Client: My target is a DUF1090 domain-containing protein from Enterobacterales: MKTYYLNAGIALAALLTFSSFAANHALSGCQAKEHNIEQEISQAKAHGNQNRVAGLEKALKEAKANCTDSALLHKRQQNVDEKQRKVQELEREVQEAKQSGKADKVSKKTAKLEEARHGLKQAQAELSH

The starting design is a 63-residue minibinder: SDEDMRKALLKAAKIALKKEQKLLKLLQRQLKKEGGNSPEVKAAISIVKMHIKIIKAMIKAAQ

Co-folded model of the target and the binder:
């Protein structure tokens, strides 16, 4: 009986550790930071450390504010990635049009490519600000 | 005693269950935010769901 409960307790701790590791890998940096601070708050409460709880609750409030900033940055990066994919697609379409020998089609696809490149430059400028 | 260890395990497992369920909700929100196309988030959800099942079984056996 003692061996069973000891082994079950070890397994429980391992499950929590592995879940936290997998989640930190999968979550955005902002959300992972929130998760880690919430775990520290839980431990501080269990030890009765009210000064640490107060400091950690303040840090959580700040991380939630930064999570909003990180979500905006992540959204801007996704926009850059989308524009990059569109540019790459149009580059392939221009090459296909050139291989077809249809000058009107090349001209139309090149104009679209230039518009997509402008959109990419705009998205990159927004990310840097 | 064995009864004290059983009660301690039951308490710890119930706390762990709540933590895992909260983590699952965070991961599900992240997956929805990414349009359902994140293999890393899907894998983490699968792991956490499996751990929730195991913890629930531990609670049932300890009750």
């Amino acid at each position: 009986m003692k061996t069973y409960y000891l082994n079950a307790g070890i397994a429980l701790a391992a499950l929590l550790t592995f879940s936290s590791f997998a989640a930190n890998h999968a979550l955005s940096g902002c959300q992972a930071k929130e998760h880690n601070i919430e775990q520290e708050i839980s431990q501080a409460k269990a030890h009765g450390n009210q000064n640490r709880v107060a400091g950690l609750e303040k840090a959580l409030k700040e991380a939630k504010a930064n999570c909003t900033d990180s979500a905006l940055l992540h959204k801007r990066q996704q926009n850059v990635d989308e524009k990059q994919r569109k540019v790459q697609e149009l580059e392939r379409e221009v090459q296909e049009a050139k291989q077809s020998g249809k000058a009107d089609k090349v001209s139309k696809k090149t104009a679209k490519l230039e518009e997509a490149r402008h959109g990419l430059k705009q998205a990159q400028a927004e990310l840097s600000h | 005693s064995d009864e004290d260890m059983r009660k301690a395990l039951l308490k710890a497992a119930k706390i762990a269950l709540k933590k895992e369920q909260k983590l699952l909700k965070l991961l599900q929100r992240q997956l929805k935010k990414e349009g359902g196309n994140s293999p890393e988030v899907k894998a983490a959800i699968s792991i956490v769901k499996m751990h929730i099942k195991i913890i629930k079984a531990m609670i049932k056996a300890a009750q």

How does it sit?

Consultant: Its two helices lie along the target's largely hydrophobic N-terminal stretch. On the first, Met5, Arg6 and Leu9 gather around target Tyr5, Ala16 meets target Leu12 and Leu16, and Leu23 and Leu27 cover target Ala23. On the second, His51 rests against target Leu15 and Phe18. Binder Glu20 and His51 both hydrogen-bond to target Ser19. All structures and binding effects here are computed, and would need confirming by experiment.

Client: Does K19R+E20D+I55L compromise recognition of the target?

Consultant: Yes, predicted recognition suffers, and no reliable pose emerges. A shorter aspartate may miss Glu20's hydrogen bond to target Ser19, and leucine may fit target Leu12 differently, but the mutations can't be separated.

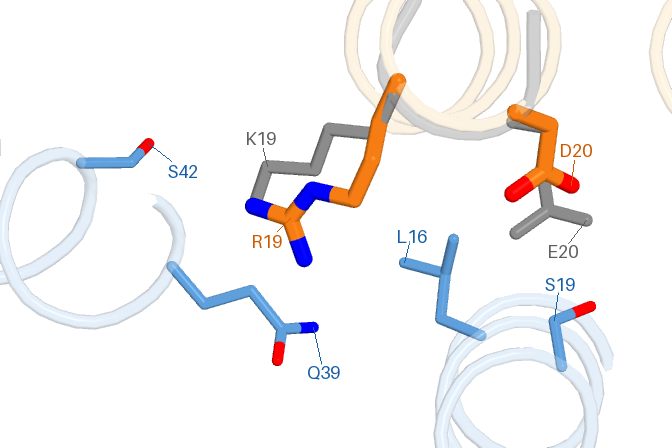
E20D and K19R overlaid on the starting pose near target Leu16, Ser19, Gln39 and Ser42, with old side chains gray, new ones orange and target residues blue. Here and below, any dashes link polar atoms that lie close in one sampled model; the text follows the consensus of the predictions, so the two can differ.

Client: What's the effect of R6K+L9E+E40Q on binding?

Consultant: Negative, by prediction, with no dependable placement. Binder Leu9 normally lies against target Tyr5 and Ala8, so a charge on that patch is a plausible culprit.

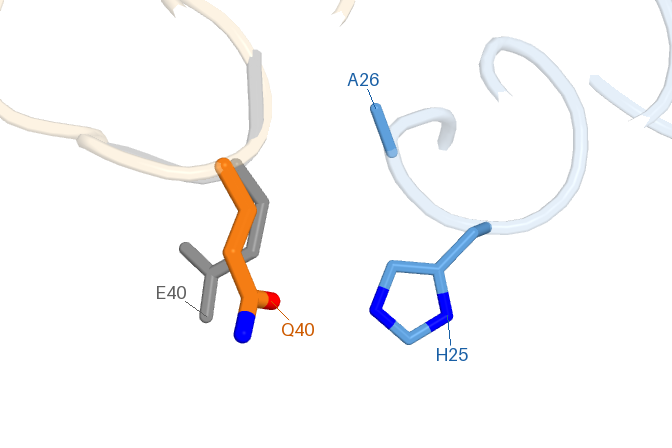
E40Q overlaid on the starting pose beside target His25 and Ala26.

Client: Suppose A12Q+L27Y+P39E were introduced. What would happen to binding?

Consultant: It would probably weaken. The pose is uncertain, but tyrosine may be too bulky where binder Leu27 meets target Ala23 and Leu27.

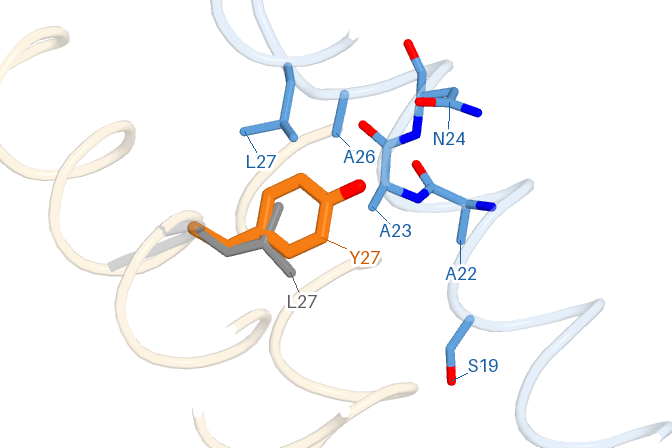
L27Y overlaid on the starting pose near target Ala23, Ala26 and Leu27.

Client: Does L26R compromise recognition?

Consultant: No, predicted recognition improves greatly. Binder Leu26 only grazes target Leu27. Arginine lies against that residue and target His35, hydrogen-bonds to Gln31, and forms salt bridges with Glu34 and Glu38. Its length and positive charge seem to suit this acidic patch, despite target Lys64 nearby. This variant becomes the baseline.

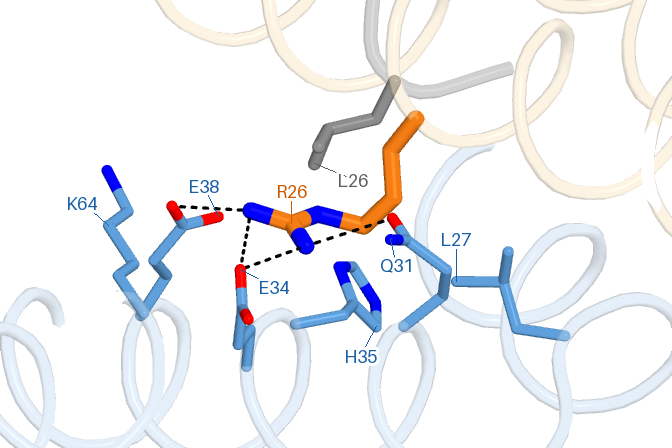
L26R among target Leu27, Gln31, Glu34, His35, Glu38 and Lys64.

Client: What does M5E do to binding?

Consultant: Negative, and strongly so in the prediction. Binder Met5 touches target Lys2 and Tyr5, while glutamate keeps only Tyr5 and makes no salt bridge with the lysine. Lost hydrophobic packing may be the cost.

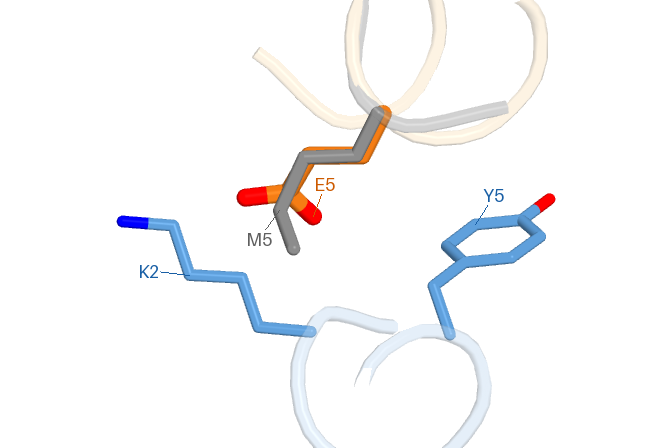
M5E beside target Lys2 and Tyr5.

Client: What would happen with M5D+A13Y+V41W?

Consultant: Binding would probably weaken sharply, and no convincing complex appears. Aspartate may forfeit Met5's packing, while the large rings could crowd target Leu12 and Ala26.

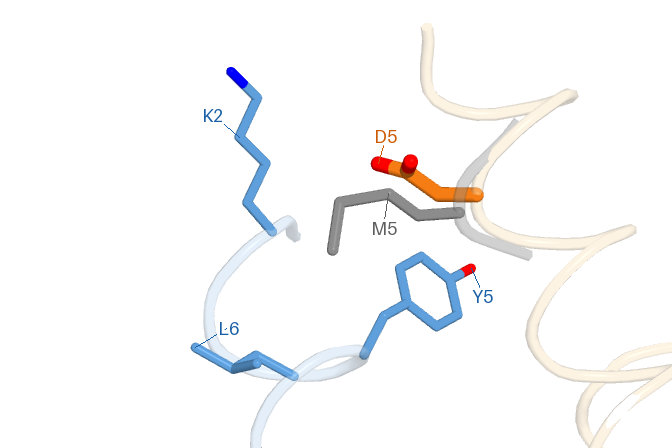
M5D overlaid on the baseline pose near target Lys2, Tyr5 and Leu6.

Client: Does H51D compromise recognition?

Consultant: No, predicted recognition is about the same, but the binder sits differently. His51's hydrogen bonds to target Ser19 and the Leu15 backbone give way to aspartate salt bridges with target Lys33 and Lys75. That doesn't show that aspartate suits the original site, and the baseline keeps histidine.

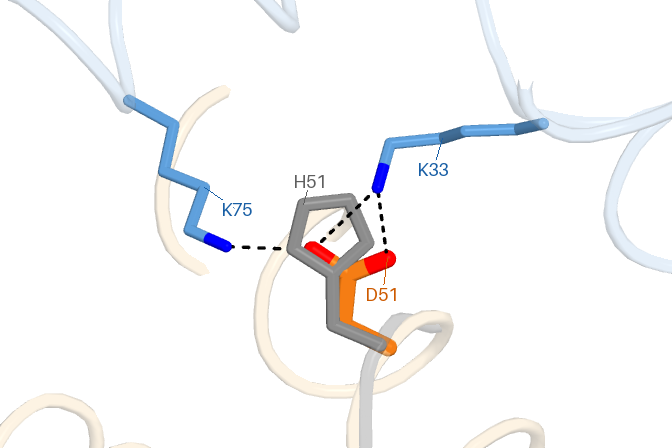
H51D with target Lys33 and Lys75.

Client: What's the effect of A12Y+K22Y+R29A?

Consultant: Negative, with a large predicted loss. Binder Tyr12 merely brushes target Leu12, as alanine does, and Tyr22 gives up the salt bridge to target Glu38. Binder Arg26 also loses both its salt bridges, so poorer charge pairing is a likely cause.

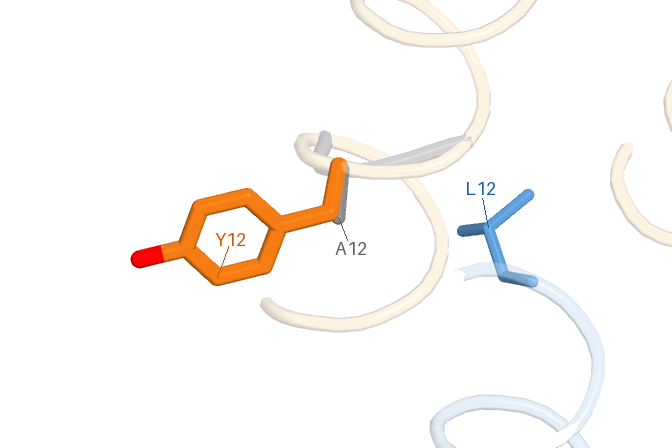
A12Y beside target Leu12.

Client: Suppose Q30L were introduced. How would binding respond?

Consultant: It would probably weaken a great deal. Binder Gln30 rests on target Leu27 and hydrogen-bonds to Ser28 in the same loop. Leucine can't make those bonds, though without a trustworthy pose I can't say that's the reason.

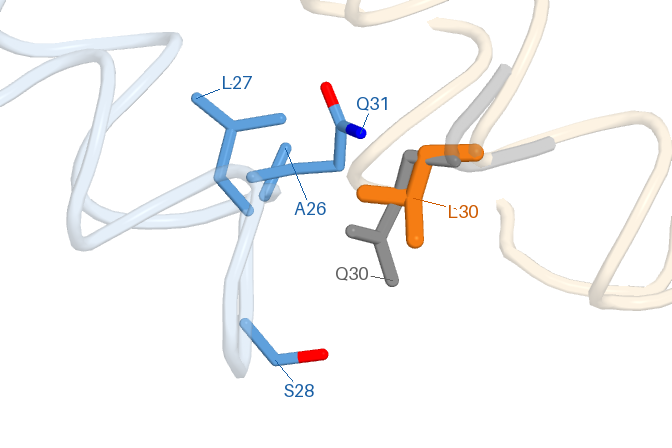
Q30L overlaid on the baseline pose near target Leu27, Ser28 and Gln31.

Client: Does K19Q+K22R+R29V compromise recognition?

Consultant: No, modelled recognition improves. Binder Gln19 keeps lysine's hydrogen bond to target Ser42 and adds packing against Glu38 and Ser42, while binder Ile15 settles onto target Ser42 and Lys45. That closer fit may outweigh position 22 losing its salt bridge and approaching the like charge of target Lys45. All three mutations join the baseline and share the credit.

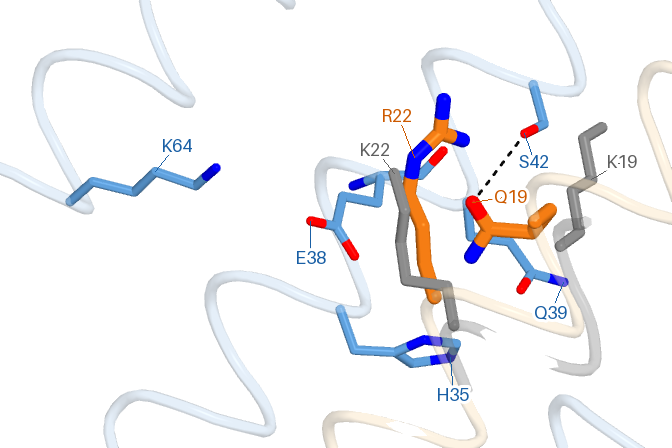
K19Q and K22R near target His35, Glu38, Gln39 and Ser42.

Client: How does I15F+E20F+Q30F affect binding?

Consultant: Negatively, by a wide predicted margin, with the pose unresolved. The phenylalanines remove side chains that hydrogen-bond to target Ser19 and Ser28, and may crowd Ile15's site. No single one can be blamed.

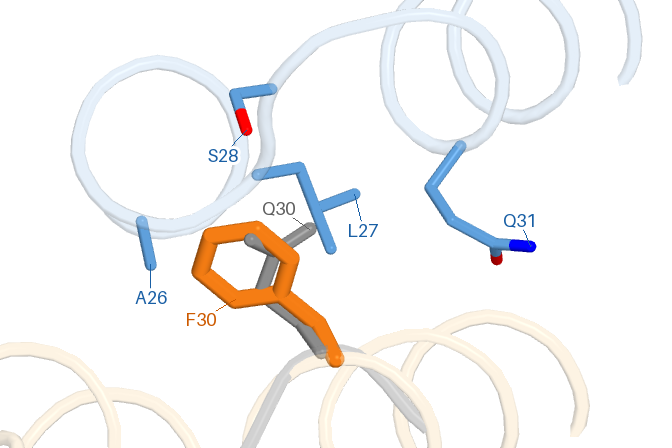
Q30F overlaid on the baseline pose near target Leu27, Ser28 and Gln31.

Client: What if R6V+E34L+V41K were introduced?

Consultant: Binding would likely be much weaker. The binder shifts: position 6 leaves target Tyr5, Leu34 meets target Asn66, and Lys41 hydrogen-bonds to target Asn66 and Ser70. Lysine may be a poor match for valine's small nonpolar contact on target Ala26.

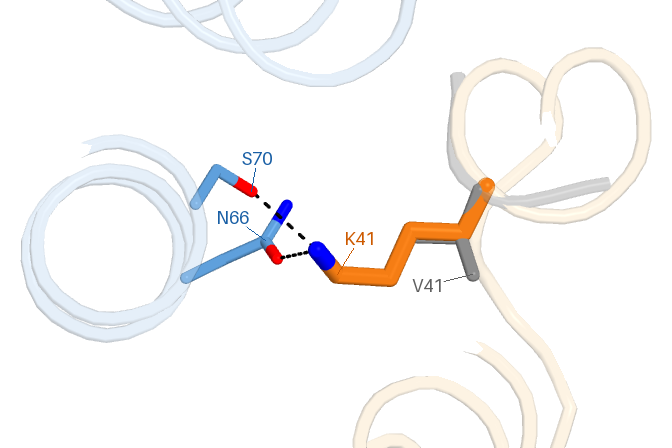
V41K with target Asn66 and Ser70.

Client: Does L23I+R26A+Q30K+H51E compromise recognition?

Consultant: Yes, severely in the prediction, which offers no credible pose. Alanine can't supply Arg26's salt bridges, but three other interface residues change too, so the damage may be shared.

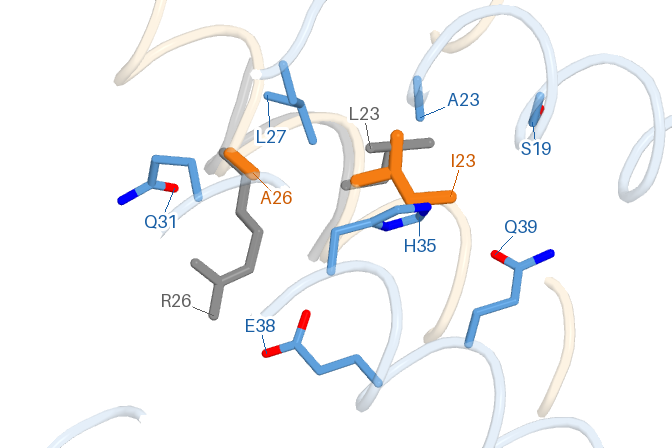
R26A and L23I overlaid on the baseline pose near target Ser19, Ala23, His35 and Glu38.

Client: And the effect of A13V+I15M+A61E?

Consultant: Negative, as computed. Binder Met15 loses isoleucine's hold on target Ser42 and Lys45, and binder Gln19 loses its packing too. Val13 and Glu61 still only skim the target. A compact, branched residue at 15 may therefore support this edge better.

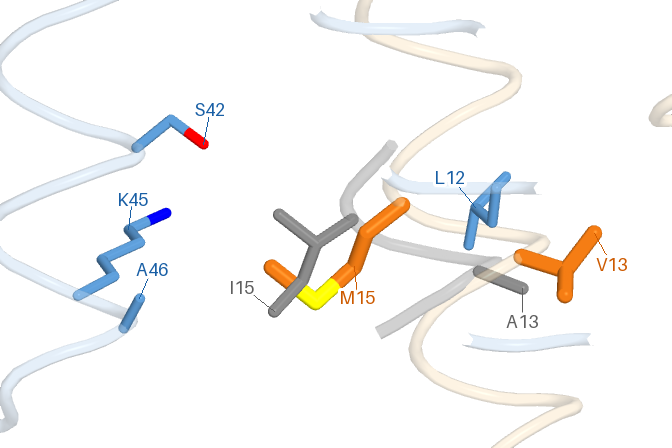
I15M and A13V near target Leu12, Ser42, Lys45 and Ala46.

Client: Suppose Q30F were introduced alone. What then?

Consultant: Probably little change in binding, so the baseline stands. Phenylalanine gives up the hydrogen bonds but lies against target Leu27 and Ser28. Those bonds thus look dispensable, and a broad ring may compensate in a way leucine doesn't, although Q30L belongs to an earlier baseline.

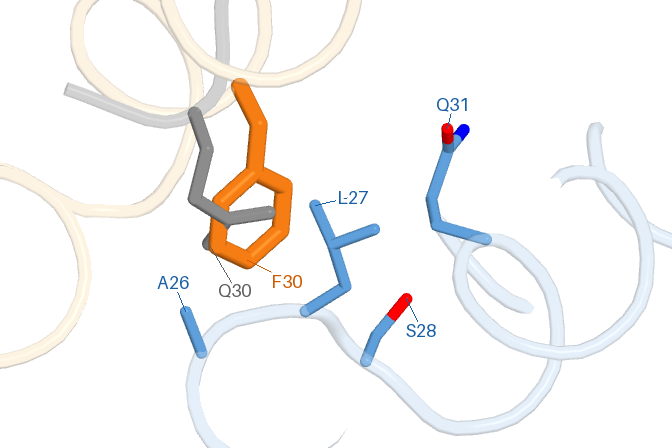
Q30F beside target Ala26, Leu27, Ser28 and Gln31.

Client: Does M5E+L9F+Q30F+I54K compromise recognition?

Consultant: No, predicted recognition improves, and all four enter the baseline. Binder Phe9 keeps target Tyr5 and Ala8 and reaches Gly9, where the lack of a side chain may leave room for a ring. Phe30 extends to target Gln31, and Lys54 retains isoleucine's contact with target Leu15. Glu5, unfavorable alone, here touches both target Lys2 and Tyr5. Context seems to matter, and no mutation can take sole credit.

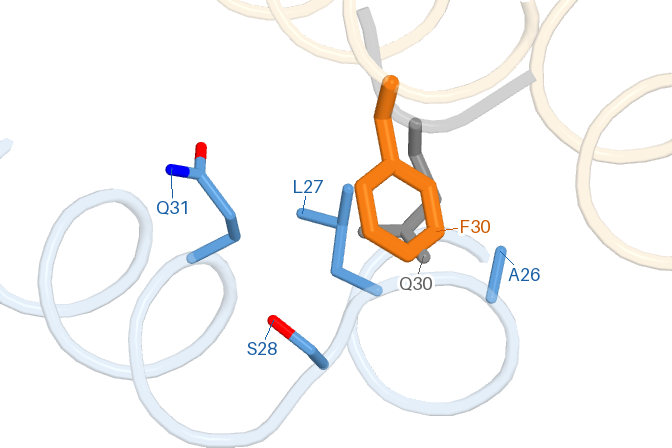
Q30F with target Ala26, Leu27, Ser28 and Gln31.

Client: What's the effect of R26L?

Consultant: Negative, and the predicted drop is large. Leucine touches target Gln31, Glu34 and His35, but arginine's hydrogen bond and salt bridges vanish, and binder Ile15 loses its contacts. Packing alone apparently can't replace the polar interactions.

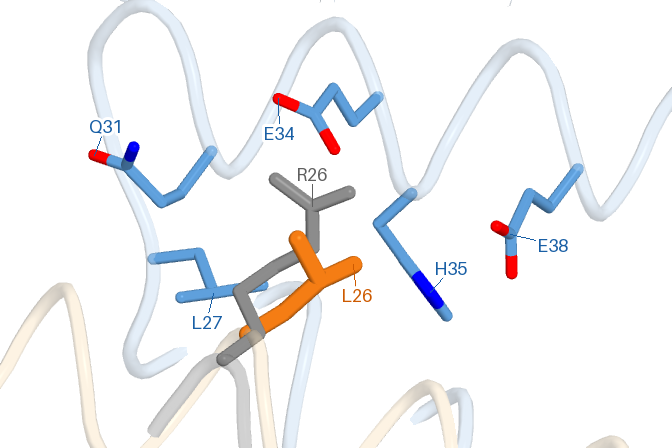
R26L among target Leu27, Gln31, Glu34, His35 and Glu38.

Client: Suppose A12I+L23F+R26F were introduced. What would binding do?

Consultant: It would probably fall steeply, and the placement is unreliable. Binder Phe26 can't pair with the target's glutamates, and Phe23 may overfill leucine's space between target Ser19, Ala23 and His35.

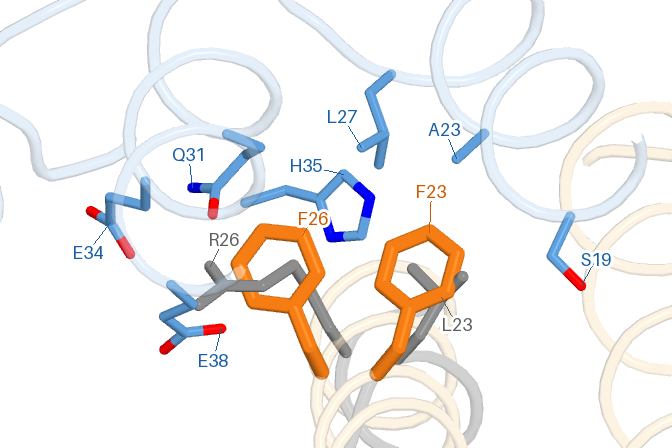
L23F and R26F near target Ser19, Ala23, Glu34, His35 and Glu38.

Client: Which design comes out best overall?

Consultant: The one carrying M5E+L9F+K19Q+K22R+L26R+R29V+Q30F+I54K. It has a confidently modelled interface and is predicted to bind far better than the start.

Its sequence is: SDEDERKAFLKAAKIALKQEQRLLKRLQVFLKKEGGNSPEVKAAISIVKMHIKKIKAMIKAAQ

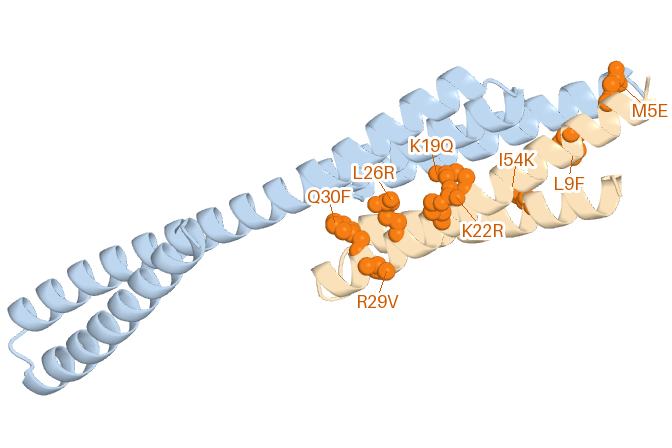
The whole final complex, with the target pale blue, the binder pale orange and side chains that differ from the start as orange spheres.

Client: So what does this target want from a binder?

Consultant: The predictions most clearly favor arginine at binder position 26, reaching target Gln31, Glu34 and Glu38. Single mutations in both directions support that. At 30, glutamine or phenylalanine suits the target's Leu27 and Ser28 loop, whereas leucine fares badly.

On evidence from combined mutations only, they favor binder Ile15 and Gln19 against the helix bearing target Ser42, and Phe9 beside target Tyr5. The best design also keeps nonpolar Ala16, Leu23, Leu27, Val41 and Ile55 against the target's leucines and alanines, with Glu20 and His51 hydrogen-bonding to target Ser19.

The predictions disfavor a nonpolar residue at 26 and glutamate at 5 on its own. More tentatively, they warn against aromatic rings at 23, 27 or 41, and charges at 9 or 41.